# Designing a minibinder for malate dehydrogenase

The target is malate dehydrogenase from Pseudoduganella aquatica.

Target sequence: MDTPPLPASGQGNVEHLDFLRNLLLNFHQFAMQLRHRHGQRDPVTIEDEYDVQDLLHALLRLKFTDIRPEEYVPSYASKCSRTDFYLPALKTFIEVKKTRDTLRTKELSDQLIIDITRYRAHPGCSRLICFVYDPDGLIQNPAGIESDLNSDSDGFEVLVVIQPQR

Starting binder: ELLERFEGFKEVEINGKSYYVAYAEIEFKGEKYILALAYHIEEKTLYIFAAPKDEIDELIDAVMKEFNITREEFDKYFLQ

Predicted structure:
Amino acid sequence: MDTPPLPASGQGNVEHLDFLRNLLLNFHQFAMQLRHRHGQRDPVTIEDEYDVQDLLHALLRLKFTDIRPEEYVPSYASKCSRTDFYLPALKTFIEVKKTRDTLRTKELSDQLIIDITRYRAHPGCSRLICFVYDPDGLIQNPAGIESDLNSDSDGFEVLVVIQPQR
Amino acid sequence: ELLERFEGFKEVEINGKSYYVAYAEIEFKGEKYILALAYHIEEKTLYIFAAPKDEIDELIDAVMKEFNITREEFDKYFLQ
């Protein structure tokens, strides 16, 4: 009796990855629902990248059981580096940025390139997701940045997600 | 904290389409929110609905309108 071959791909991880991508694509619409004024209370807003991290963390727990903030990435060049999140189920690191007056297109592009270079050199990294929250529309040509930086080669995938896009 | 962790999505069929759905509570900036999630399996499209925990009628109405379902169906799919 022949045993059927084990799946050659991470089919279950694709479902988890697709969920994650959709979560990021819908993040702004979700954040706007939180900003809606209800009754007499003030709206809750996303003000900095720590707010983005905290909200994303809460949403990730809806699907992922093992989420490792701040601890997995050893430093290069004698600096301690912390990732925002590592998801072992997907072998994926997530870096979060929120645009502001001092982090617009040029500064963002520079930081993304630095992050990609750092994570590409990391021996345990199969994927880097860079989530950029740009609620004020400060990024010029976000789709162009995504197209320029996204890649999947040599066992290392880069996925830049800049949201919202106009 | 594992209190916000839950046992995952359940599979339901809504109007002939298969979804993974979930009904959850999160806390953000000291406020509690209720979420209803529906992930369309074939189209790979995620719907997220949210409202403050003490104002969930807006969430329920939005879900009912999006999927063209009754309140009884909402309760069956998301709460049971």

All structures and binding outcomes here are computed predictions, and none comes from an experiment.

## The binder's strands and the loop at 29

Step 1 makes K44R and A50G, both on the binder's fourth strand, and computed binding goes up. R44 keeps the lysine's salt bridge to target D18 and now also rests against that residue. G50 gives up alanine's contact with target F30 but retains the backbone hydrogen bond to Q33. The pose shifts too, so neither change can claim the gain alone. This design becomes the reference, the best so far, on which further changes are made.

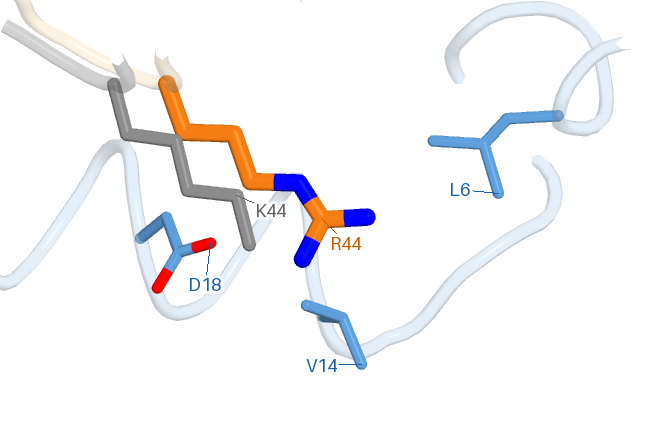
K44R near target L6, V14 and D18, with the old side chain gray, the new one orange and target residues blue. In every panel, a dashed line is a polar contact in that particular model; the text counts only contacts that most of the models share.

Step 2, F28L with A51R, ranks far worse. Binder F28, on the second strand, lies against target V44, I46, D51, D54 and L55, while A51 only grazes L34 and R37. The variant has no reliable pose. Leucine may cover too little of the patch, or arginine may be repelled by target R37.

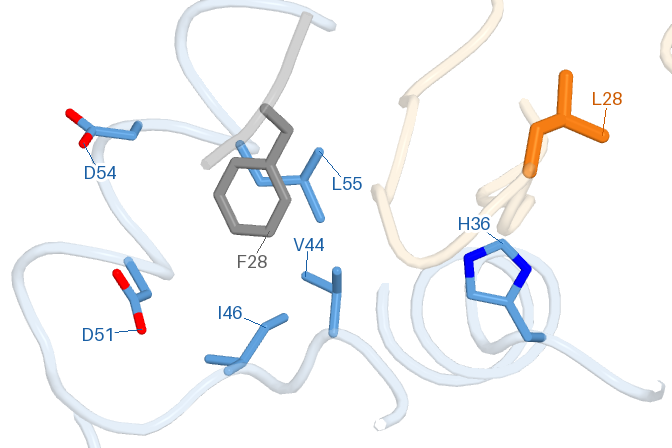
F28L, overlaid on the earlier pose, with target V44, I46, D51, D54 and L55.

Step 3 brings K29H and L35F, and the modelled interaction gets much weaker. The binder's loop residue K29 forms salt bridges with target E47 and D51 and a hydrogen bond to the T45 backbone. Histidine, shorter and mostly neutral, loses these. On the third strand, F35 reaches beyond target F30 to Q33 and L34, but binder L46 and I48 lose backbone hydrogen bonds. Lost charge and crowding could both contribute.

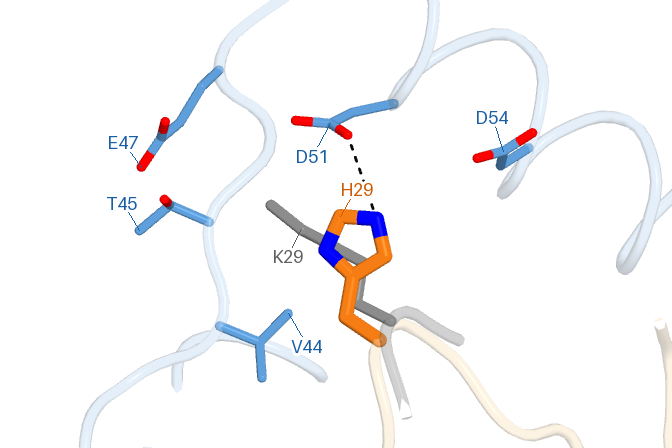
K29H beside target V44, T45, E47, D51 and D54.

In step 4, E31F and L46F are disfavored by the calculation. Binder position 31 touches target V44 either way. F46 adds target N26 to leucine's contacts with F19, N22 and L23, yet both it and binder R44 lose their backbone hydrogen bonds to N22. The ring may hold the strand away from the target helix.

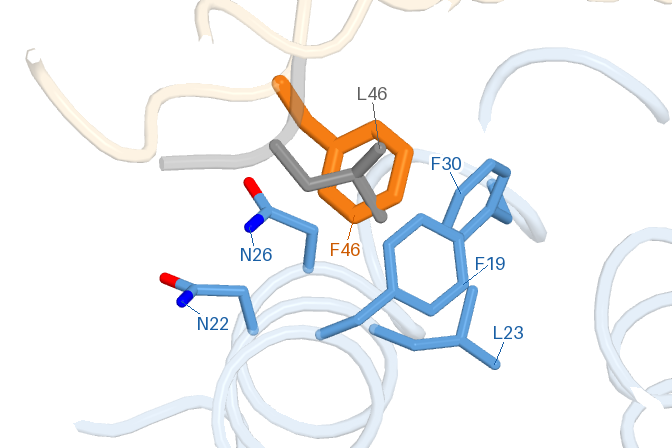
L46F among target F19, N22, L23, N26 and F30.

With A24S and K29L in step 5, computed binding drops sharply. No dependable pose emerges. Binder A24 has only a glancing contact with target L62, whereas K29 pairs with E47 and D51, which leucine cannot do. Losing that charge is the likelier cause, though the serine is not tested alone.

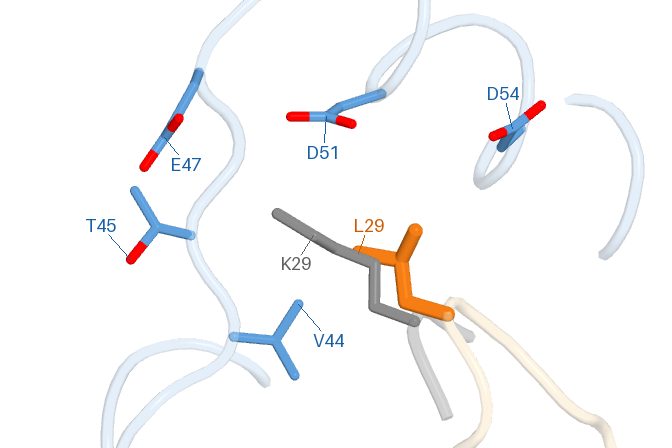
K29L with target V44, T45, E47, D51 and D54.

## The edges of the interface

Step 6 combines E31V with R44Y and ranks much worse. The binder cannot be placed with confidence. In the reference, E31 touches target V44 and R44 pairs with target D18. Tyrosine has no positive charge to offer that aspartate, which may explain part of the loss.

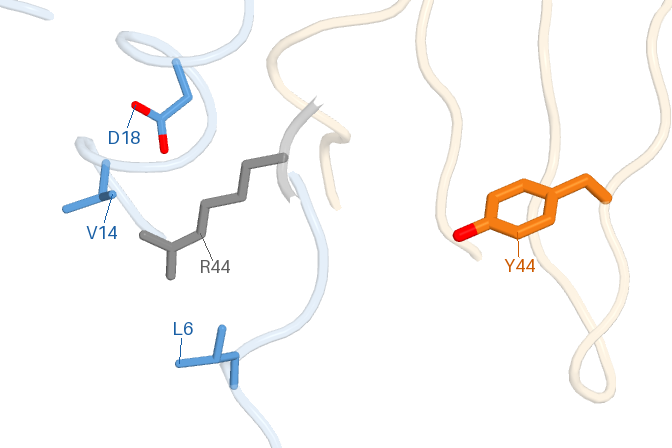
R44Y, overlaid on the earlier pose, near target L6, V14 and D18.

Step 7, D54Q plus E58W, is strongly disfavored by the calculation. Binder D54 and E58 form salt bridges with target R41 and R37, respectively. Q54 makes no lasting contact, and W58, on the binder's helix, lies against H36, R37 and H38 without a charge pair. Binder L46 and I48 also lose backbone hydrogen bonds. This basic target loop seems to prefer acidic partners.

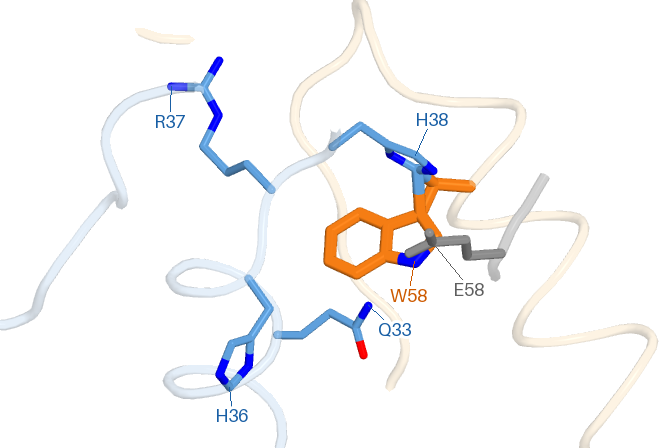
E58W beside target Q33, H36, R37 and H38.

Step 8 tries E4N and G50Y, and the modelled interaction weakens greatly. The pose is uncertain. Binder E4 has no stable target contact to lose, but G50 sits close enough to bond to target Q33 through its backbone. A site that accommodates alanine or glycine may have no room for tyrosine.

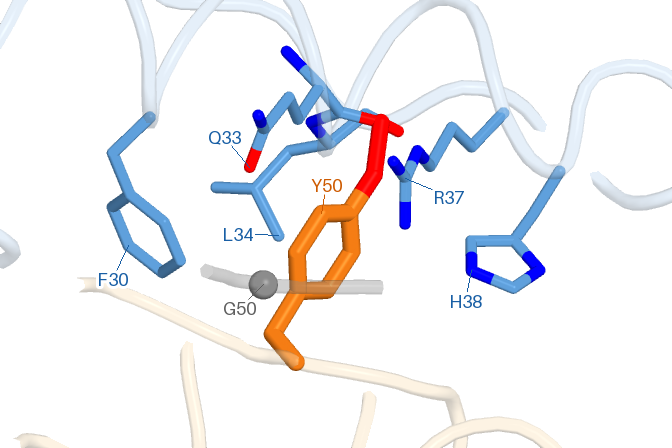
G50Y with target F30, Q33, L34, R37 and H38.

## Around target F30 and the neighboring loops

Step 9 introduces R5L and I48M, leaving computed binding about level. Binder R5 has no consistent partner, while L5 meets target H16 and K63. M48 trades isoleucine's backbone bond to target Q33 for a wider reach, touching L23, N26 and L59 as well as F30. Losses elsewhere, including binder L37 against target L62, may offset this. The reference stays.

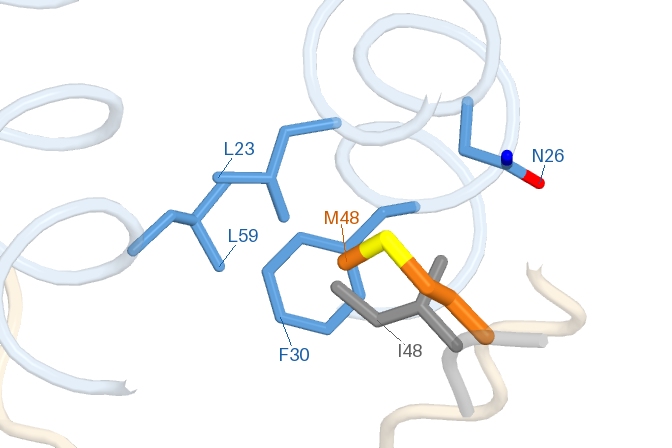
I48M among target L23, N26, F30 and L59.

E4R and E55V, in step 10, rank far worse. No trustworthy pose results. Binder E4 makes no regular contact and E55 only brushes target H36, R37 and H38, so direct contacts explain little. Removing negative charge near that basic loop is one possibility.

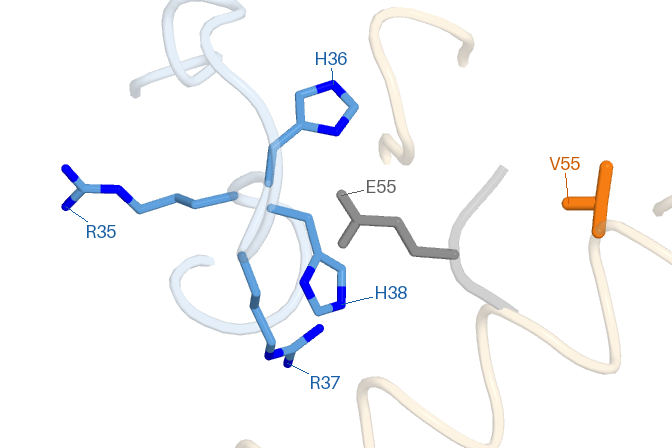
E55V, overlaid on the earlier pose, near target R35, H36, R37 and H38.

Step 11 pairs L35A with A51E, and computed binding falls steeply. There is no convincing pose to inspect. Alanine trims a binder side chain that rests on target F30, while glutamate adds bulk and charge where A51 skims target L34 and R37. This step cannot separate the two effects.

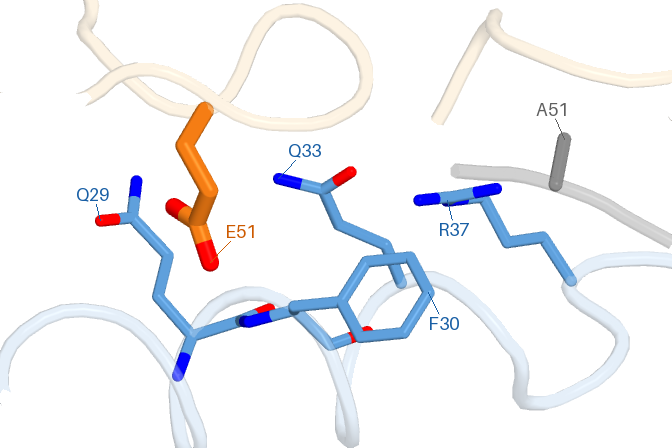
A51E, overlaid on the earlier pose, with target Q29, F30, Q33 and R37.

For step 12 the changes are Y20F and I48M, and the calculation favors them. Binder Y20 hardly reaches target S9, and F20 has no persistent contact. Flexible M48 again spreads across target L23, N26, F30 and L59, and binder I26 gains F30. Fuller hydrophobic packing plausibly helps, but I48M brought no net gain alongside R5L, so its partner change seems to matter. Both changes enter the reference.

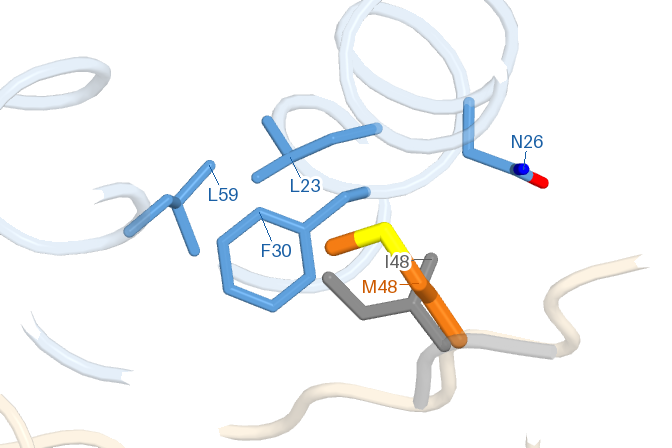
I48M against target L23, N26, F30 and L59.

Step 13 makes R5Y and L35A, and the modelled interaction gets stronger. In the current reference, binder R5 touches target G12 and bonds through its backbone to K63. Tyrosine keeps both and adds P7 and H16. A35 still reaches target F30, while binder F9, I26 and Y39 gain contacts with K63, L62 and F19, respectively. Alanine is evidently tolerated here, which casts suspicion on A51E in step 11, although the background differs. Both changes are kept.

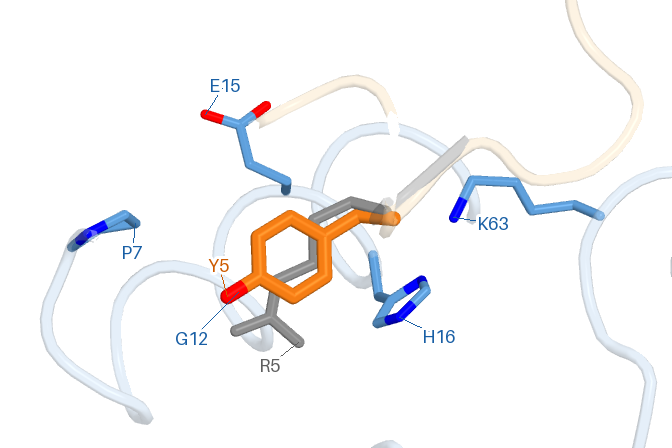
R5Y with target P7, G12, E15, H16 and K63.

## The aromatic contacts and the third strand

Step 14, Y5W with F28H, ranks about the same. Binder W5 keeps target H16 and K63 but exchanges P7 and G12 for A89 and L90. H28 gives up the ring's packing on target V44 and I46 and instead hydrogen-bonds to D54 and the backbones of T45 and L55. Polar bonds may be compensating for lost hydrophobic contact. Neither change is kept.

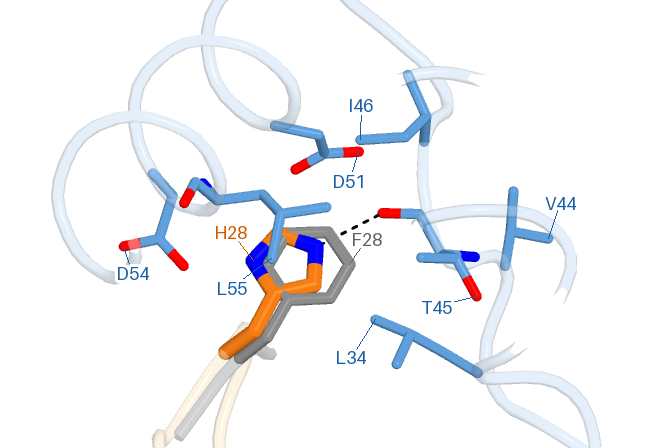
F28H among target V44, T45, I46, D51, D54 and L55.

Y33W and Y39H in step 15 make little difference to computed binding. Binder W33 adds target R37 to its contacts with L34 and V44. H39 stays on target F19 and moves its hydrogen bond from E15 to D18. Meanwhile, binder Y5 loses its hold on G12 and its bond to K63. Gains and losses appear to balance, and the reference stands.

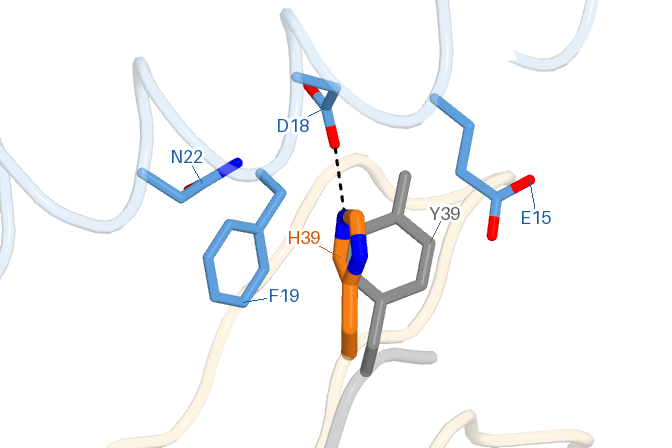
Y39H near target E15, D18, F19 and N22.

Step 16 tests E31K and L37I, and the modelled interaction is essentially unchanged. Binder E31 has a salt bridge to target R41 in this reference, and lysine finds no replacement partner. I37 keeps target L62 but loses F19. Those contacts appear dispensable, and the changes are not carried forward.

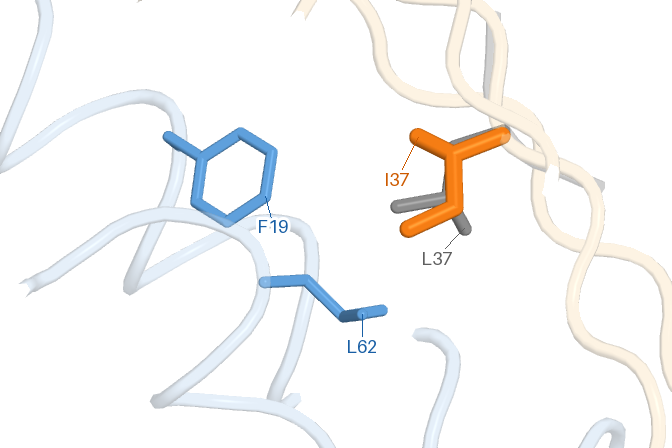
L37I beside target F19 and L62.

## The whole interface

The best design is the one from step 13, carrying R5Y, Y20F, L35A, K44R, I48M and A50G. It ranks far better than the start, and its interface is predicted with confidence.

Final binder: ELLEYFEGFKEVEINGKSYFVAYAEIEFKGEKYIAALAYHIEERTLYMFGAPKDEIDELIDAVMKEFNITREEFDKYFLQ

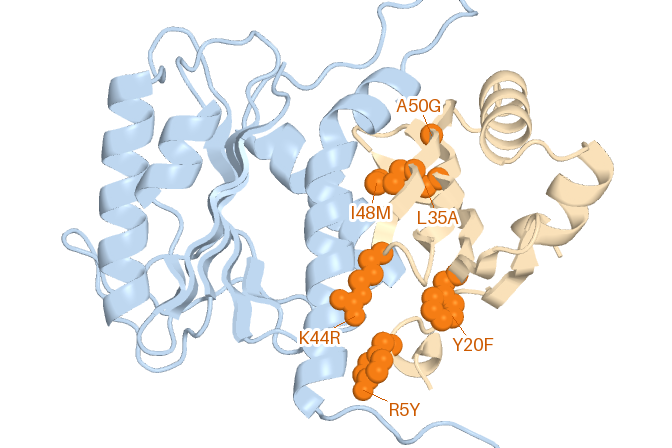
The final complex, with the target pale blue, the binder pale orange and side chains that differ from the start as orange spheres.

The predictions favor a hydrophobic center covering target F19, L23, F30, L59 and L62, supplied by binder I26, L37, L46 and M48. Leucine suits position 46, methionine suits 48, and alanine is enough at 35. Position 50 should stay small, preserving the fourth strand's close approach to Q33. Rings fit at 28, against the target's D54 and L55, and at 5, against H16.

Around that center, the calculations favor complementary charge: lysine at binder 29 for target E47 and D51, arginine at 44 for E15 and D18, and acidic residues at 54, 55 and 58 near the target's R37 to R41 loop. Positions 31, 33 and 39 look more forgiving.

The changes to avoid are those that remove these charges or add bulk at 35, 46, 50 or 51. Because every step changed a pair of residues, these are inferences about each position, but extra contacts repeatedly fail to raise predicted binding when the fourth strand loses its backbone bonds to target N22.